The target is the delta subunit of F0F1 ATP synthase from Nautiliaceae: MIVDKYVKALLLSLNENEVVEVYEAVAKLSLVAKEPKFILLVKSPLLTVDEKVDFLSKTAECENSKFKNFLRILIENKRIDLIKEIYKKLYAEVSKMFNTYAGTVIGKVSEDTLKAIEDKLSKEFNATIKLKLKDEDLKGIKVLVDVLDVEIAVVEDRIKQNLIDTIIKAI

The starting design is a 69-residue minibinder: DEDEDEEEDEFYETEAERRAARVLRRRFAELAKDGIFAKHPGLLRVAARLAIAWLRQQMPEMIELIAAQ

Co-folded model of the target and the binder:
């Protein structure tokens, strides 16, 4: 896949200190990439390639020359619209490189429960798992660690249905 | 595994919760024979902890009903 080729090439060009810097820069660009203004600017015929690179570099808060060259290649090849996919792939590779994975718990969860789940996941994967709480009124609790393909959902309706089904079977 | 048993003792507050968690682990295992739970069966214990934590706060009366299974 073309995204894999771009990410592999980028990572091969970076030393260890630069990986974190450039990863964070790509993350910042990924956050704004969904905005129509971003798309219109990168596709504008009124800006030179250098002007687009400078804008994106400033937006990403990264002046690293390897990062700027990467942006130039994406713009010249008309692939800058892949920046969110590039971020997702880069995030997965960097997570594996540092054996550290971010995840999310969605629902009403105490800090003690969050820590207990975090510790259990870290032990299961022999990795460092860092969970953030997304405090939403979900009828249930969901745990997501995307890079590890973890999705665990406990949903109120499924718990109730399983209980009803079990009682009916016992009769 | 004794280490996992001790962690469950510390997480669960009552014997009813421990029984309910065992019931839920069996049900989750039946529903999730493929995918991530097959590769990482320890995650069934995570799922059970989540279920009990949620029930404890939202529907504590269900814990006894599940434990009776």
């Amino acid at each position: 896949m073309i995204v894999d080729k771009y990410v592999k090439a980028l990572l091969l060009s970076l030393n260890e200190n630069e990986v974190v810097e450039v990863y964070e820069a790509v993350a910042k660009l990924s956050l704004v990439a969904k905005e129509p203004k971003f798309i219109l600017l990168v596709k504008s015929p009124l800006l030179t390639v250098d002007e687009k690179v400078d804008f994106l570099s400033k937006t990403a808060e990264c002046e690293n020359s390897k990062f700027k060259n990467f942006l130039r290649i994406l713009i010249e090849n008309k692939r800058i619209d892949l920046i969110k996919e590039i971020y997702k792939k880069l995030y997965a590779e960097v997570s594996k490189m540092f054996n550290t994975y971010a995840g999310t718990v969605i629902g009403k969860v105490s800090e003690d429960t969050l820590k207990a789940i975090e510790d259990k996941l870290s032990k299961e994967f022999n990795a460092t798992i860092k969970l953030k709480l997304k405090d939403e009124d979900l009828k249930g609790i969901k745990v997501l660690v995307d890079v590890l393909d973890v999705e665990i959902a406990v949903v109120e309706d499924r718990i109730k249905q399983n209980l009803i089904d079990t009682i009916i079977k016992a009769i | 595994d004794e280490d996992e048993d001790e962690e469950e003792d510390e997480f669960y507050e009552t014997e009813a919760e421990r029984r309910a968690a065992r019931v839920l682990r069996r049900r989750f295992a039946e529903l999730a024979k493929d995918g991530i739970f097959a590769k990482h069966p320890g995650l069934l214990r995570v799922a059970a902890r989540l279920a009990i934590a949620w029930l404890r706060q939202q529907m504590p009366e269900m814990i006894e009903l599940i434990a009776a299974q």

The site centers on hydrophobic strand residues of the target, including Ile141, Val143, Ile152 and Val154. One adjoining helix supplies Ile117, Lys120, Glu124 and Phe125, and another supplies Glu156, Ile159, Asn162 and Leu163. Below, residues numbered above 100 are the target's, and all others are the binder's.

All structures and binding effects described here are computed, not measured. Each mutant is built from and compared with the reference, meaning the best design so far.

Q: What does H40D do in a binder loop?

A: It is predicted to diminish binding. His40 hydrogen-bonds to target Glu124 and rests against Phe125, whereas the mutant cannot be placed reliably. An aspartate beside Glu124 plausibly brings charge repulsion.

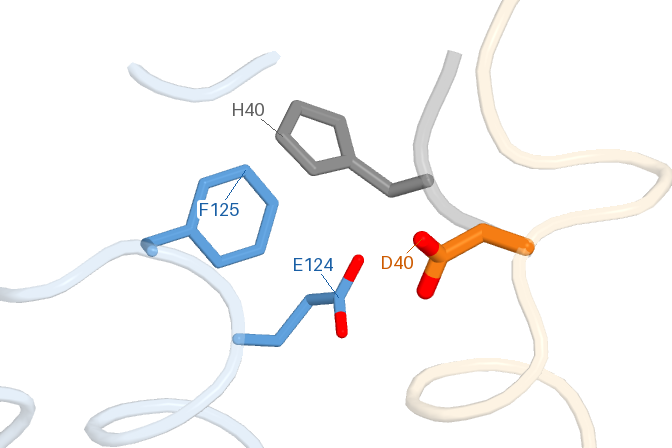
H40D is overlaid on the reference pose, with the old side chain gray, the new one orange, and target Glu124 and Phe125 blue. Dashes in these pictures mark polar contacts in a single prediction; the text follows the consensus of the predictions, so the two can differ.

Q: How does L43Y fare in the binder's fourth helix?

A: Computed binding goes down sharply. Leu43 fits against target Glu124, Phe125 and Ile152. Tyrosine may be too bulky or polar for that space, though the mutant's pose is too uncertain to tell.

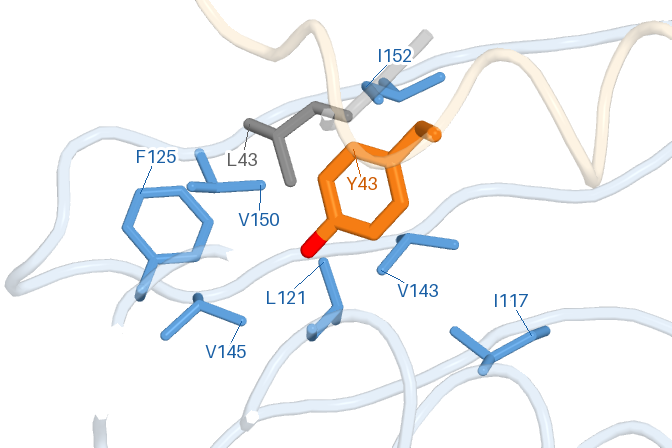
L43Y is shown with target residues including Leu121, Phe125 and Ile152.

Q: What about I66W, in the fifth helix?

A: It is predicted to boost binding. Ile66 only grazes target Ile159 and Leu163, while tryptophan lies against both and reaches Asn162, probably filling space that isoleucine leaves open. Binder Met62 and Gln69 also gain contacts, although Glu7 loses its salt bridge to Lys123 and Trp54 leaves Ile159. This mutant becomes the reference.

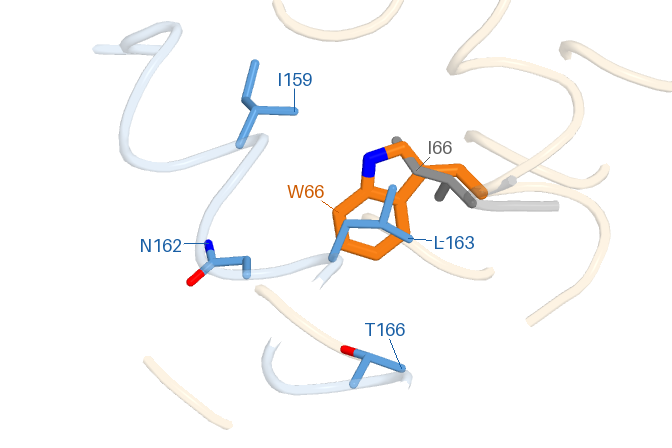
I66W is shown with target Ile159, Asn162, Leu163 and Thr166.

Q: What happens when the loop mutation H40L is paired with Q57D in the fourth helix?

A: The pair is predicted to be severely damaging. In the reference, His40 touches target Phe125, and Gln57 hydrogen-bonds to the backbone of Lys108. The mutant has no dependable bound structure, and neither mutation can be singled out as the cause.

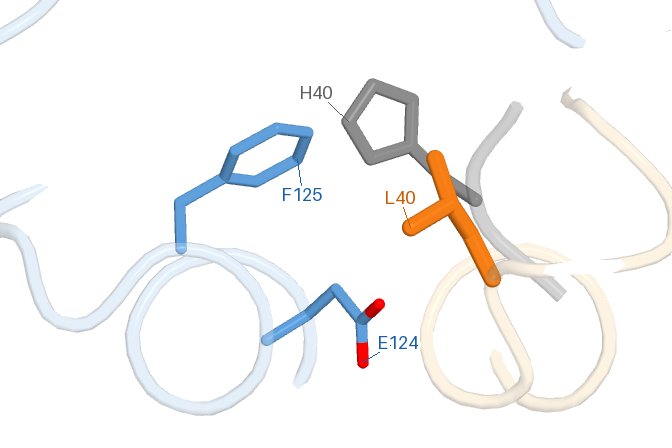
H40L is overlaid on the reference pose beside target Glu124 and Phe125.

Q: What is the effect of L50W, midway along the fourth helix?

A: The mutant underperforms badly in silico. Leu50 nestles among target Ile117, Ile141, Val143, Ile152 and Val154. No convincing pose emerges with tryptophan, which suggests that this hydrophobic pocket has a size limit.

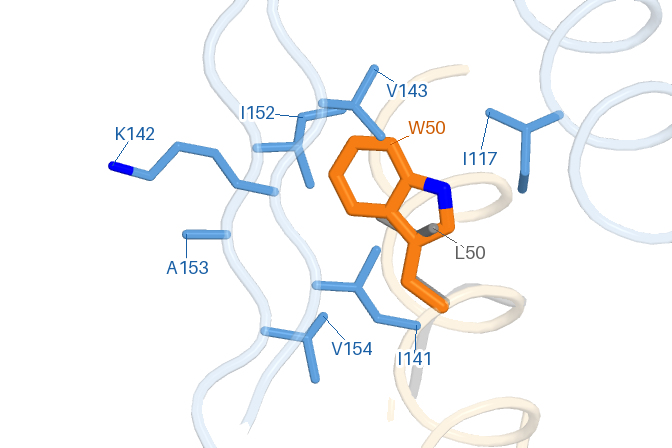
L50W is overlaid on the reference pose among target residues including Ile117, Val143 and Ile152.

Q: How does the loop respond to H40S?

A: Computed binding goes down steeply. Serine lacks the ring that His40 sets against target Phe125, and the mutant's placement is uncertain. Since neutral serine fares poorly as well as aspartate, loss of the ring is a likelier shared cause than charge.

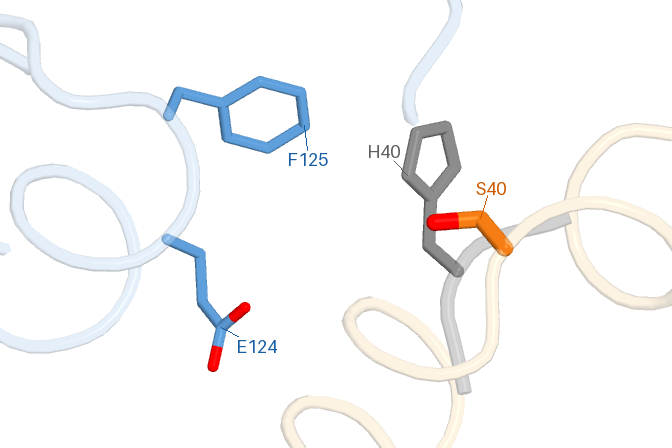
H40S is shown with target Glu124 and Phe125.

Q: What does R49Y do in the fourth helix?

A: It is predicted to be tolerated, and the reference stays. Arg49 hydrogen-bonds to the backbone of target Ala116 and touches Ile117, but puts its positive charge near Lys120. Tyrosine gives up the bond and the charge and covers Thr113, Ala116, Ile117 and Lys120. Binder Phe11 and Arg45 lose contacts, so gains and losses may cancel.

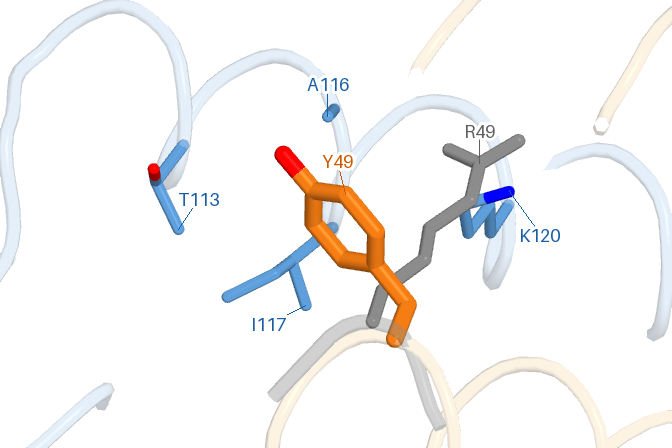
R49Y is shown with target Thr113, Ala116, Ile117 and Lys120.

Q: What comes of combining R27L in the second helix with A47L in the fourth?

A: Together they are predicted to be advantageous, and both are carried forward. Arg27 forms a salt bridge with target Asp165 but sits near the like-charged Lys169, whereas Leu27 leans on Asn162. Leu47, like the alanine, only brushes Ile152 and Val154, adding a light touch on Ala153. Less repulsion or better filling could explain the gain, but the two mutations are not tested separately.

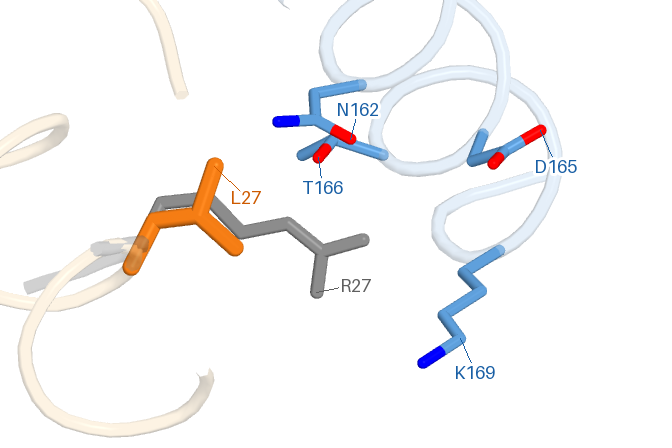
R27L is shown with target Asn162, Asp165, Thr166 and Lys169.

Q: How does W66M affect the design?

A: It is predicted to diminish binding. Methionine keeps target Leu163 but loses Ile159 and Asn162. Binder Leu55 picks up Ile159, apparently without making up for tryptophan's broad ring.

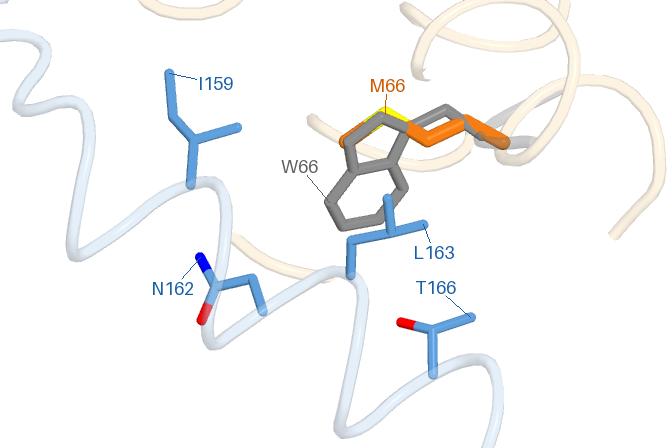
W66M is shown with target Ile159, Asn162, Leu163 and Thr166.

Q: And L65V, next door in the fifth helix?

A: Computed binding goes down. Both side chains touch target Leu163, but binder Met62 loses contact with Lys160. Valine is shorter and less suited to helices, which may unsettle the local packing.

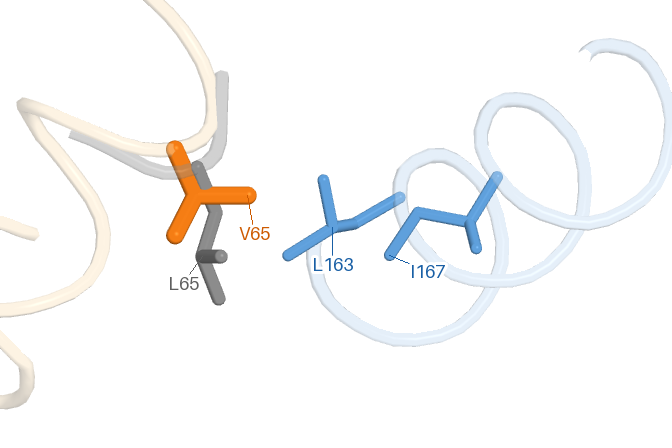
L65V is shown with target Leu163 and Ile167.

Q: What does E7W do in the first helix?

A: Computed binding is about the same, so the mutation is not kept. Glu7 has no lasting contact in the reference, while tryptophan hydrogen-bonds to the backbone of target Ala116 and meets Ile117 and Lys120. Other contacts also form, but binder Phe11 and Arg45 lose their hold on that target helix, suggesting an even trade.

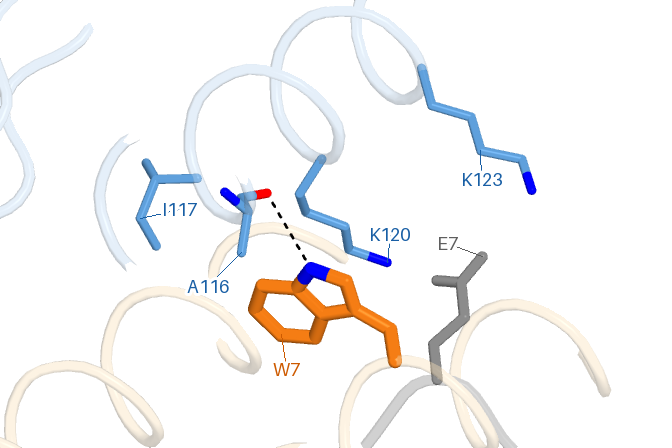
E7W is shown with target Ala116, Ile117, Lys120 and Lys123.

Q: How does A51F fare in the fourth helix?

A: It is predicted to diminish binding greatly. Ala51 sits directly against target Val154, and the mutant finds no reliable pose. There is probably too little room for a phenyl ring.

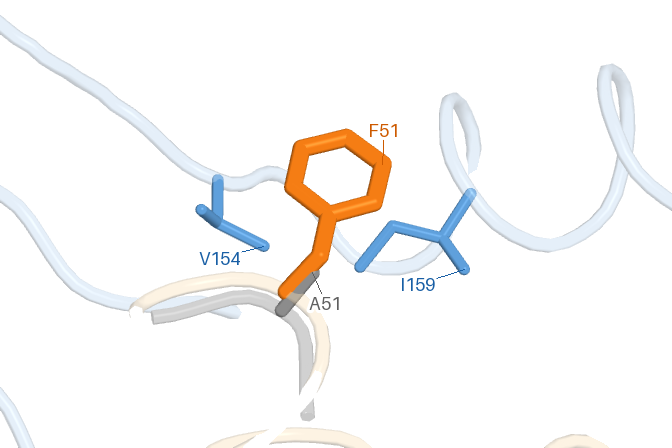
A51F is shown with target Val154 and Ile159.

Q: What about W54F, one turn further along?

A: This mutant outperforms the reference in silico and replaces it. Phenylalanine retains tryptophan's contacts with target Gly140, Ile141 and Glu156 and adds Lys139, while binder Gln57 settles against Lys108. The smaller ring may sit more comfortably on the strand.

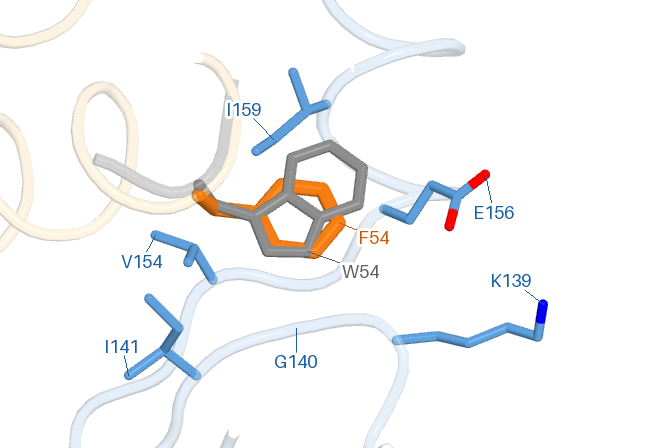
W54F is shown with target residues including Lys139, Gly140, Ile141 and Glu156.

Q: What follows from L31R in the second helix?

A: It is predicted to be neutral and is not kept. Leu31 hardly reaches target Asn162, whereas arginine hydrogen-bonds to it. Such a bond may gain little because it replaces bonds to water.

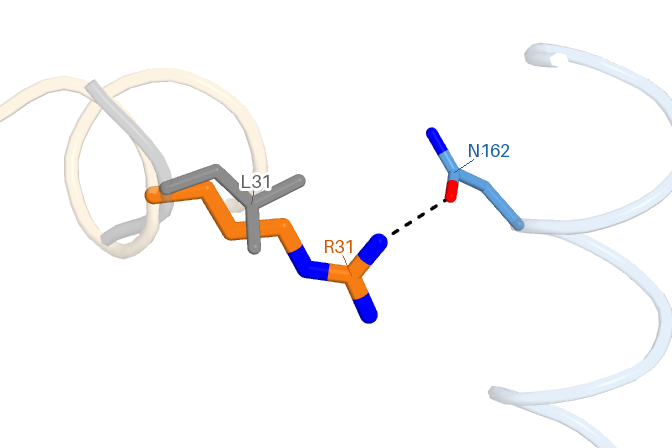
L31R is shown with target Asn162.

Q: What is the effect of R49L?

A: Computed binding goes up, making this the new reference. Leucine gives up arginine's contacts with target Ala116 and Ile117 but still touches Lys120, now without a like charge. Binder Asp9 gains a salt bridge to that lysine as Arg45 loses contact with it, and Leu55 reaches Ile159. Tyrosine also removes the charge yet brings no gain, so these rearrangements may matter too.

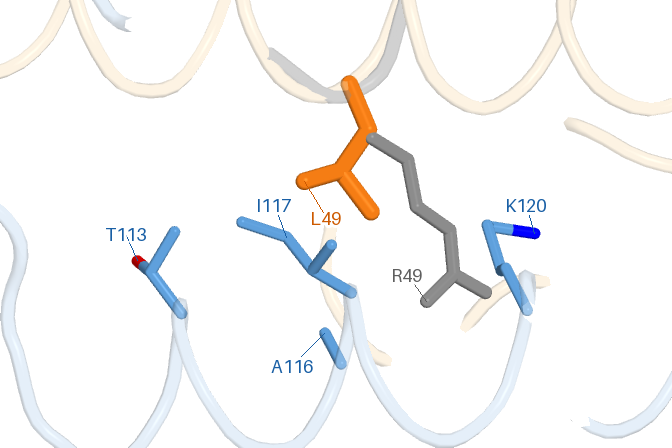
R49L is shown with target Thr113, Ala116, Ile117 and Lys120.

Q: What does I36A do in the third helix?

A: It is predicted to be tolerated, leaving the reference unchanged. Ile36 only skims target Leu148 and Asp149. Alanine makes no persistent contact and binder Phe37 loses Ile152, so these interactions seem to contribute little.

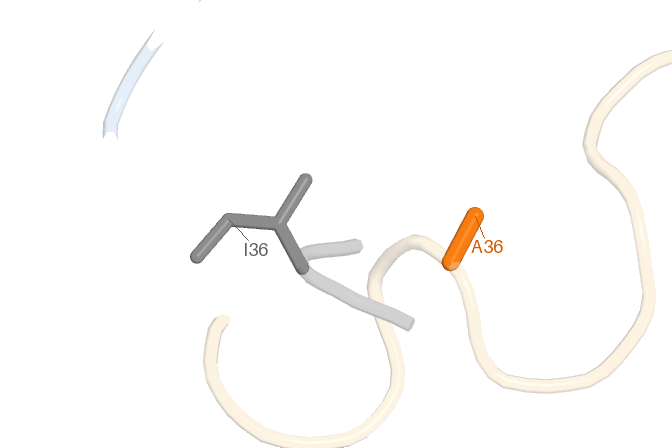
I36A is shown with the earlier binder overlaid on the new pose and no target residue close enough to draw.

Q: How does W66I, which restores the starting residue, compare?

A: It underperforms in silico. Isoleucine holds only target Leu163, losing Ile159 and Asn162, and binder Leu27, Leu55 and Met59 also lose contacts. As with methionine, the smaller side chain seems unable to span this patch.

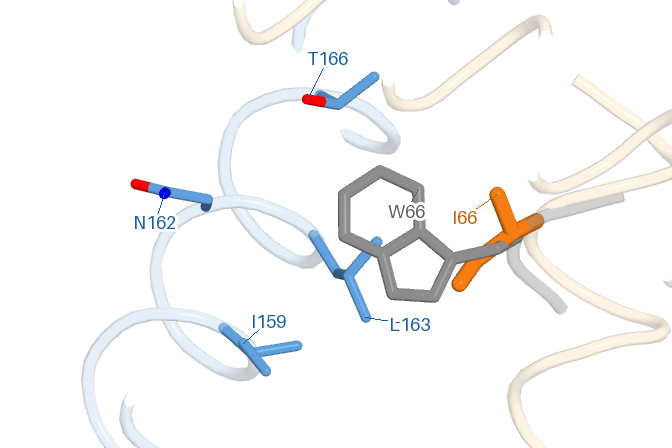
W66I is shown with target Ile159, Asn162, Leu163 and Thr166.

Q: What happens with L27H?

A: Computed binding holds steady, and leucine stays. Histidine preserves the contact with target Asn162 and adds a hydrogen bond to it. As with Arg31, that bond brings no evident benefit.

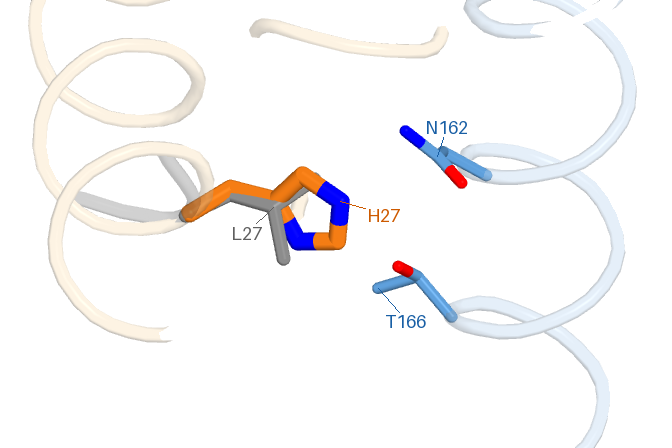
L27H is shown with target Asn162 and Thr166.

Q: What does L50W do in the present reference?

A: It is again predicted to be highly damaging. This time a pose is obtained, in which tryptophan keeps target Val154 but exchanges Ile117, Val143 and Ile152 for Gly140, Ile141, Glu156 and Ile159. Binder Val46 changes partners and Phe54 loses Lys139. The ring appears to swing out of the pocket that leucine fills.

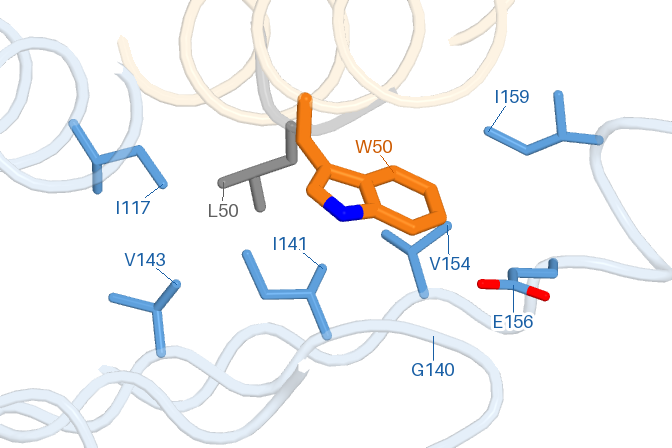
L50W is shown with target residues including Ile117, Ile141, Val154 and Ile159.

The best design carries R27L, A47L, R49L, W54F and I66W, and it far outperforms the starting design in silico, with a confidently predicted interface. Its sequence is: DEDEDEEEDEFYETEAERRAARVLRRLFAELAKDGIFAKHPGLLRVLALLAIAFLRQQMPEMIELWAAQ

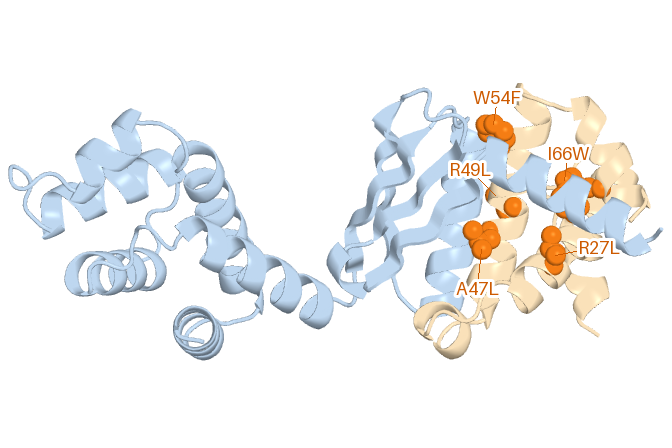
The final complex is shown with the target pale blue, the binder pale orange, and side chains that differ from the start as orange spheres.

The predictions favor a hydrophobic helix fitted closely to the target's strands, with side chains of carefully matched size. Binder Leu43 lies by target Phe125, Leu50 fills the central pocket, small Ala51 sits by Val154, and Phe54 suits the Gly140 surface better than tryptophan does. Larger aromatic residues at positions 43, 50 and 51 are strongly disfavored.

Around that core, the predictions favor His40 beside target Glu124 and Phe125, leucine at 49 beside Lys120, and Leu65 and a broad Trp66 against the helix bearing Leu163. Leucines at 27 and 47 are favored as a pair, although histidine serves as well at 27. The models argue against replacing His40 or shrinking residues 65 and 66, and they give little reward for extra hydrogen bonds from positions 7, 27 or 31.